Substitutions in a minibinder against very short patch repair endonuclease

The target was the bacterial very short patch repair endonuclease.

Target sequence: MADIVDTETRSRMMSAVRAKNSKLEIAVRRRLFAAGFRYRLHRKGLPGTPDLVFAKYQAVLFVHGCFWHYHGCHLSKIPSTRSSWWKEKLEANRRRDSKVMSELRNLGWRVLIVWECSFRKSKIDRKNALDSIAEQVGCFLKSEKRLLEIPRLKQRTQK

Starting minibinder sequence: QNGLYPVLETLGKAMPYAEKLQAGIPLTPAERARYDELRREATRLIHLFVASQMEEAREIAEQ

Predicted structure:
Amino acid sequence: MADIVDTETRSRMMSAVRAKNSKLEIAVRRRLFAAGFRYRLHRKGLPGTPDLVFAKYQAVLFVHGCFWHYHGCHLSKIPSTRSSWWKEKLEANRRRDSKVMSELRNLGWRVLIVWECSFRKSKIDRKNALDSIAEQVGCFLKSEKRLLEIPRLKQRTQK
Amino acid sequence: QNGLYPVLETLGKAMPYAEKLQAGIPLTPAERARYDELRREATRLIHLFVASQMEEAREIAEQ
């Protein structure tokens, strides 16, 4: 049904989004590896297919795009055209994410979420943002906390 | 800006025409012209979005 643009154009869009998310994940995990943390890119057998699995620390990490996961920040505004359609779609994604987090918690996993907006800084500040993210993840892994979202403030869903 | 939202807004404007076609309702010549214009604009905006995403990806990789 959504054949407004040709298949090649749609594929290029999806590939570009995946490429950016992949580079963010790599930048974070390289820093953690250098700091002595070890992980697996475990995708099967766990709810939501976490991006990183730190088995020694009983923790998983997700990199979330703010729009598609309906974070509630400045990067996750609902489009003005077809807004009810988008709101329903994004709320369904949020409910699925909530269910995934609940399932992981019930299995004994501690959960990290790195939101896109945590590193959407000026080019000058991007290295500092990535270093800060990795430091916060490392601190969480060594702690007893069960959940960390980066940035730390809870998302706003409504005003 | 050259982000996601211009793409989504343009696609949203095109959706009513796409829905007619899916339902087997032909477009008038005026509607067809408008739909084709929106499709071209969506394609242009997606190319800008892709370029922006790939540039950001390169910048992250260099860190």

All structures and outcomes came from computational models and their interface scores, and none was measured in an experiment.

1. The first round made A14I and M54L in the binder, and computed binding went down. A14, on the first helix, had rested against target I4, but isoleucine found no lasting partner. On the second helix, M54 had lain against target A16 and A19, whereas leucine only grazed A19. Binder A18 and R39 also lost their packing against target I4. Either branched side chain may have fitted poorly, and the starting design remained the parent.

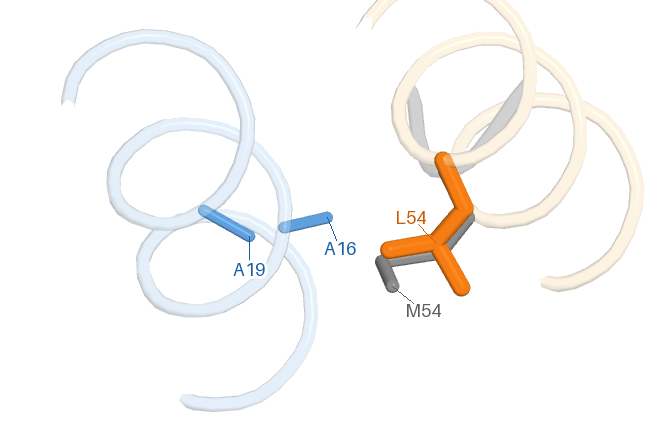
M54L beside target A16 and A19, with the old side chain in gray, the new one in orange and target residues in blue. Here and below, any dashes link polar atoms that lie close in one sampled model; the text counts only contacts that most of the models share.

2. Y5F with E19L left predicted binding about the same. Lacking the tyrosine hydroxyl, F5 gave up hydrogen bonds to the backbone of target L75 and K77. It also left target F67, but lay along K77, I78 and P79. Leucine at 19 removed a salt bridge to target R82. These polar links therefore looked dispensable, and the parent was kept.

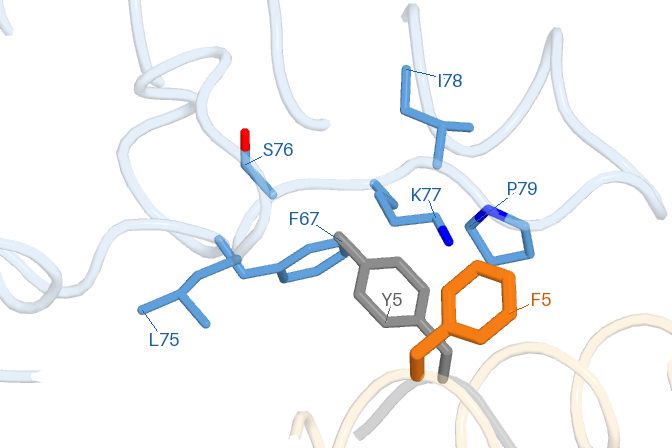
Y5F with target F67 and the loop from L75 to P79.

3. The pair E9Q and A42Y was inferior by the score and was dropped. E9 had hydrogen-bonded to the backbone and side chains of target S80 and T81. Glutamine kept the bonds to S80 but linked to T81 only through its own backbone. Tyrosine at 42 reached target I4 and V5, where alanine had just brushed V5, while binder Y5 lost its backbone bonds to the target. The altered polar network or the bulky ring could have been responsible.

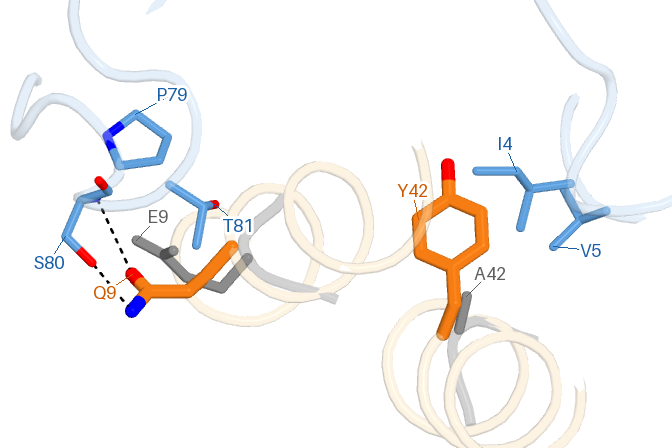
E9Q and A42Y with target I4, V5, P79, S80 and T81.

4. Next came P16S and E55D, with little change in computed binding. P16 had only skimmed target R82, as E55 had target K123, and neither replacement held a lasting contact. Both positions seemed too peripheral to matter much, and the parent stayed.

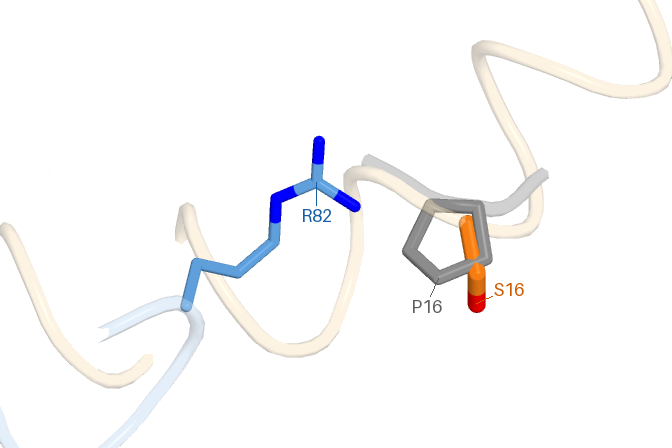
P16S near target R82.

5. E56V and E59L together scored level with the parent and were not adopted. E56 had formed salt bridges with target K20, R120 and R126, and E59 with target K123 and R126. The neutral replacements simply leaned on K20 and R126, respectively. Acids complement such a basic patch, but exposed salt bridges compete with water, which may explain why their removal cost so little.

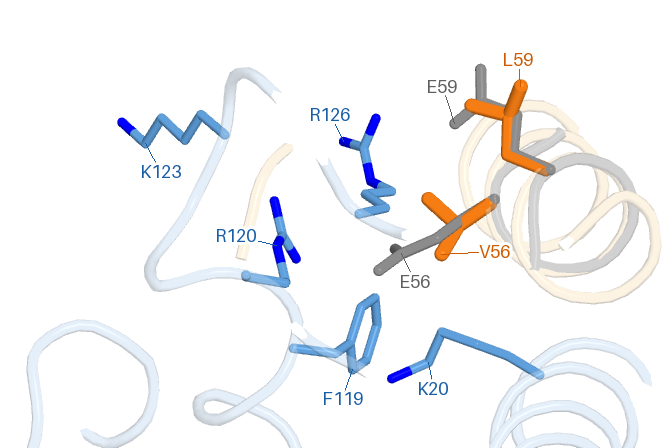
E56V and E59L among target K20, F119, R120, K123 and R126.

6. Combining R39K with A42S was predicted to be neutral, so the parent stood. Lysine stayed against target I4 but lacked the arginine's hydrogen bond to that residue's backbone. Serine at 42, like alanine, hardly reached the target. The bond from R39 appeared to be optional.

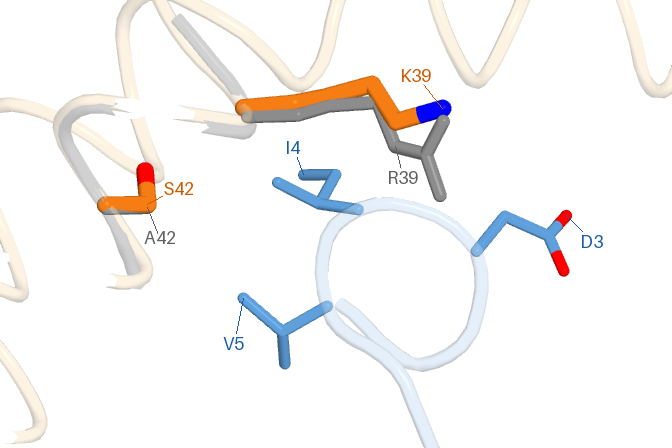
R39K and A42S beside target D3, I4 and V5.

7. L11I and G12S brought a predicted gain and were carried into a new parent. Isoleucine at 11 met target I4, as leucine had. G12 had scarcely touched target T81 and R82, whereas serine settled against T81 and hydrogen-bonded to its backbone and to target W86. Binder Y5 also shifted its backbone partners from target L75 and K77 to S80. A small hydroxyl satisfying nearby polar groups was a plausible cause, although neither substitution was tested alone.

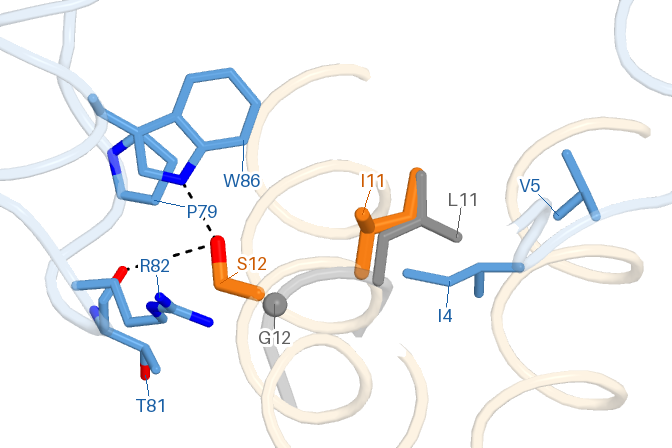
G12S and L11I with target I4, V5, P79, T81, R82 and W86.

8. With K13R and V50N, computed binding held steady. Arginine at 13 lay against target T81 just as lysine had. V50 had contacted target M13 and A16, and the polar asparagine retained only A16. Elsewhere, binder I60 picked up target L24. The modest loss of nonpolar contact seemed tolerable, but neither substitution was kept.

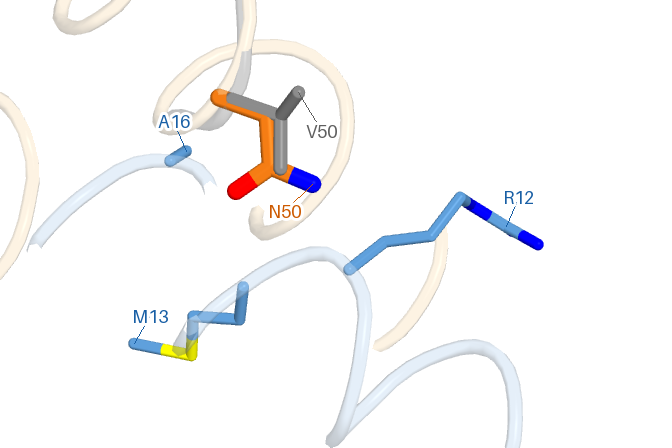
V50N facing target R12, M13 and A16.

9. L4G plus A57V gave neither a predicted gain nor a loss, and the parent was retained. Glycine removed the contact between L4 and target F67. Valine at 57 spread across target A19, K20 and K23, where alanine had met only K20. The effects may have cancelled, or both may have been small.

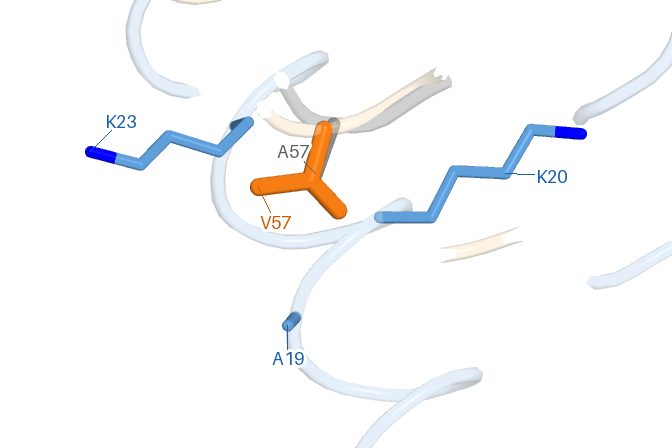
A57V beside target A19, K20 and K23.

10. The design carrying Q22E and E56D was superior by the score and became the parent. Q22 had grazed target M1, and glutamate had no stable partner in this model. At 56, the shorter aspartate kept the salt bridge to target K20 and exchanged target R120 for K121. Binder R39 gained a hydrogen bond to the backbone of target D3, and binder I60 reached target L24. The shorter acid may have seated the helix better, but the contacts gave no clear explanation.

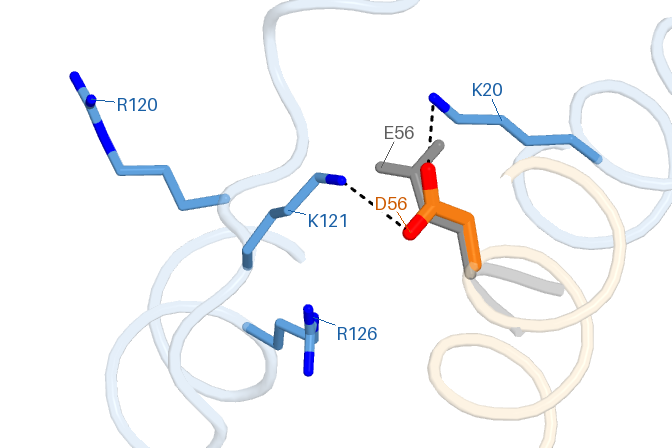
E56D among target K20, R120, K121 and R126.

11. L4I and E19D made no appreciable difference to the score. Isoleucine at binder position 4 still met target F67, and aspartate at 19 still formed the salt bridge to target R82. Both substitutions preserved the chemistry and the partner, which fitted the flat result. The parent was unchanged.

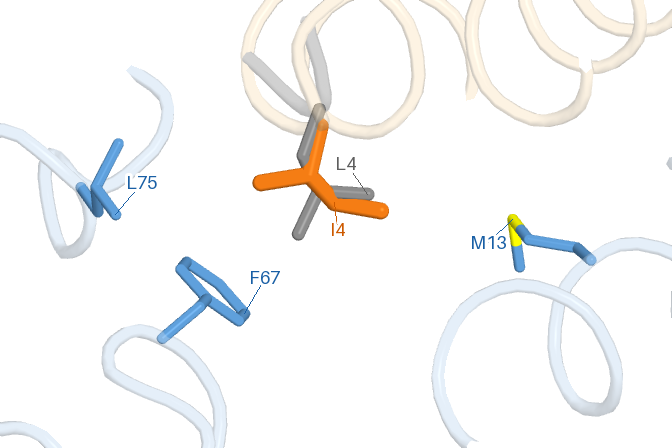
Binder L4I near target M13, F67 and L75.

12. I46M with D56E was predicted to impair binding, and the pair was set aside. Methionine covered the same target residues as isoleucine: V5, T9 and M13. Glutamate at 56 bridged to target K20, R120 and R126 instead of K20 and K121, and binder I60 lost target L24. Together with round 10, this suggested that aspartate suited the site better than glutamate, though the flexible methionine could also have carried a cost.

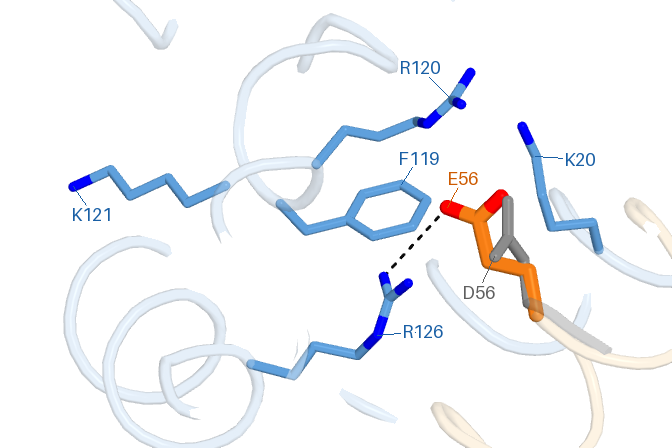
D56E with target K20, F119, R120, K121 and R126.

13. After L4F and E9L, predicted binding was much as before, and the parent stayed. Phenylalanine kept target F67 and added M13 and W68. Leucine at 9 surrendered the hydrogen bonds to target S80 and T81 and rested on P79. Broader aromatic contact might have offset the polar loss, or those bonds might have mattered less than they appeared to.

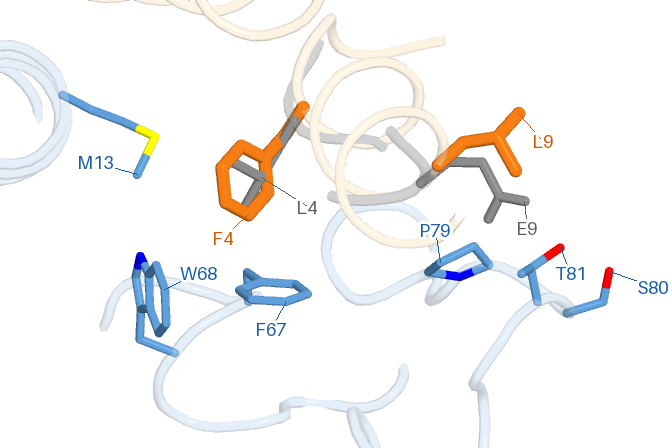
E9L and L4F with target M13, F67, W68, P79, S80 and T81.

14. A14V and Q63W produced a large predicted loss and were discarded. Tryptophan at the binder's C-terminus remained against target R126 and L130, but the hydrogen bond from its backbone to target R31 disappeared. Valine at 14 still touched target I4, yet binder A18 lost that contact, as in round 1. Crowding at 14 or a displaced terminus could have contributed, although these modest changes did not readily explain the size of the drop.

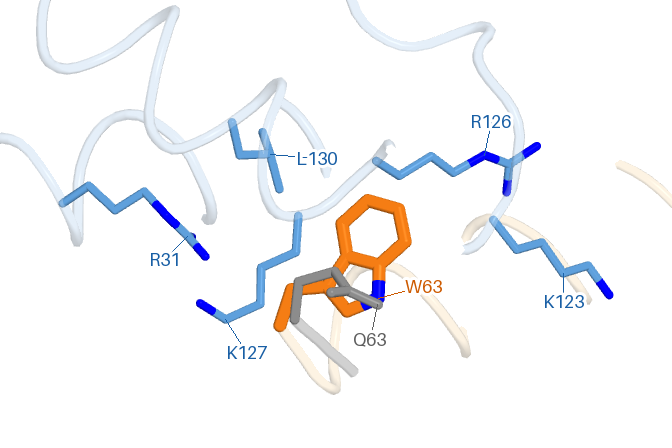
Q63W among target R31, K123, R126, K127 and L130.

15. With A42I and I46G, computed binding went up, and both passed into the parent. Isoleucine at 42 sat against target V5, which alanine had hardly reached. Glycine at 46 gave up nearly all of isoleucine's contact with target V5, T9 and M13. Meanwhile, binder V7 met target M13, binder M15 met target W86, and binder T43 hydrogen-bonded to target D6. Moving bulk back one helical turn may have let the target's N-terminal segment settle more comfortably.

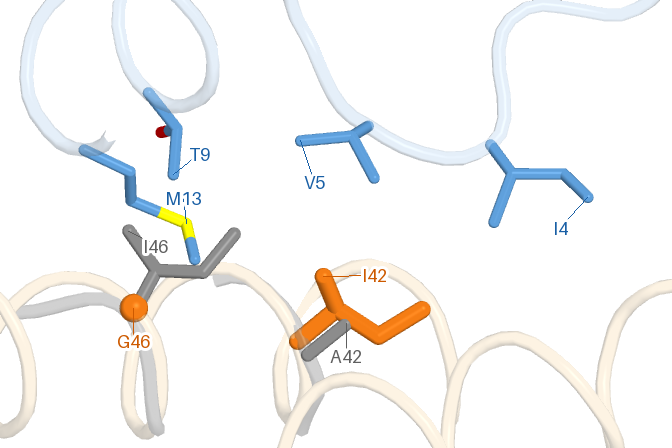
I46G and A42I beside target I4, V5, T9 and M13.

16. L8Y and D56F were on a par with the parent by the score and were not taken forward. Tyrosine kept leucine's contacts with target F67 and W86 and added W68. Phenylalanine at 56 traded salt bridges with target K20 and R126 for packing against K20, F119, R120 and R126. Contact with the long hydrocarbon portions of those basic side chains may have compensated for the lost charge.

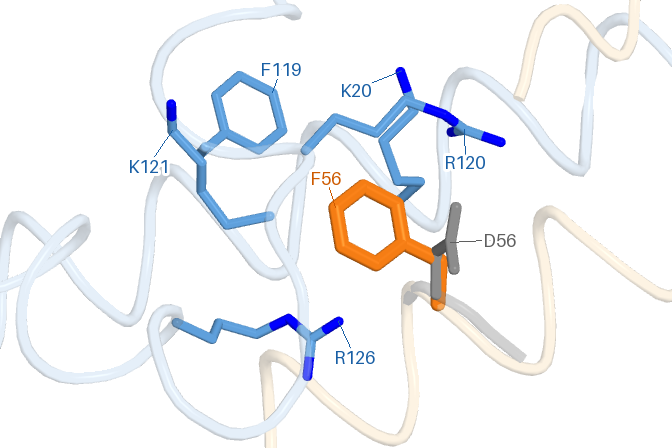
D56F with target K20, F119, R120, K121 and R126.

The best design was the one from round 15, which was far superior to the start by the score. It carried L11I, G12S, Q22E, A42I, I46G and E56D.

Final sequence: QNGLYPVLETISKAMPYAEKLEAGIPLTPAERARYDELRREITRLGHLFVASQMEDAREIAEQ

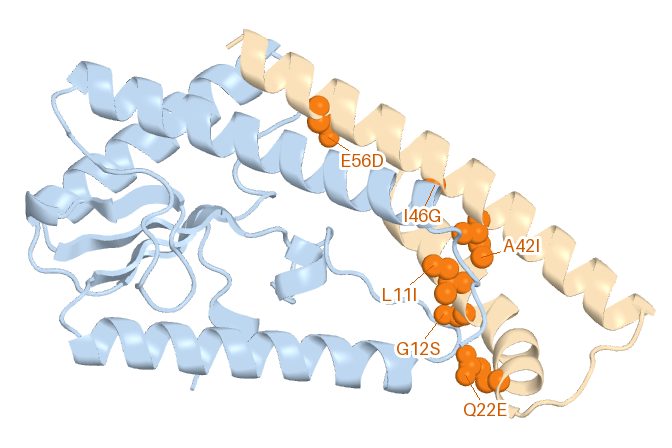
The whole final complex, with the target in pale blue, the binder in pale orange and side chains that differ from the start as orange spheres.

On the binder's first helix, the predictions favored a mostly nonpolar face with a small hydrogen-bonding residue at 12, facing target T81 and W86. Binder L4, L8 and M15 covered the aromatic patch around target F67 and W86, while binder Y5 and E9 followed the target loop from K77 to T81. Binder I11, A14, A18 and I42 cradled target I4 and V5.

On the second helix, they favored isoleucine at 42 paired with glycine at 46. Binder F49, V50 and M54 supplied nonpolar contact along the target helix bearing M13 and A16, and binder I60 met target K23 and F119. Near target K20, aspartate at 56 fared better than glutamate, although nonpolar residues were also tolerated there and at 19 and 59.

The predictions disfavored designs with a branched residue at 14, tyrosine at 42 or tryptophan at 63. Because every substitution came in a pair, these preferences remained inferences. Overall, the models rewarded well-placed side chains of modest size, while larger rings and extra salt bridges brought no reliable predicted gain.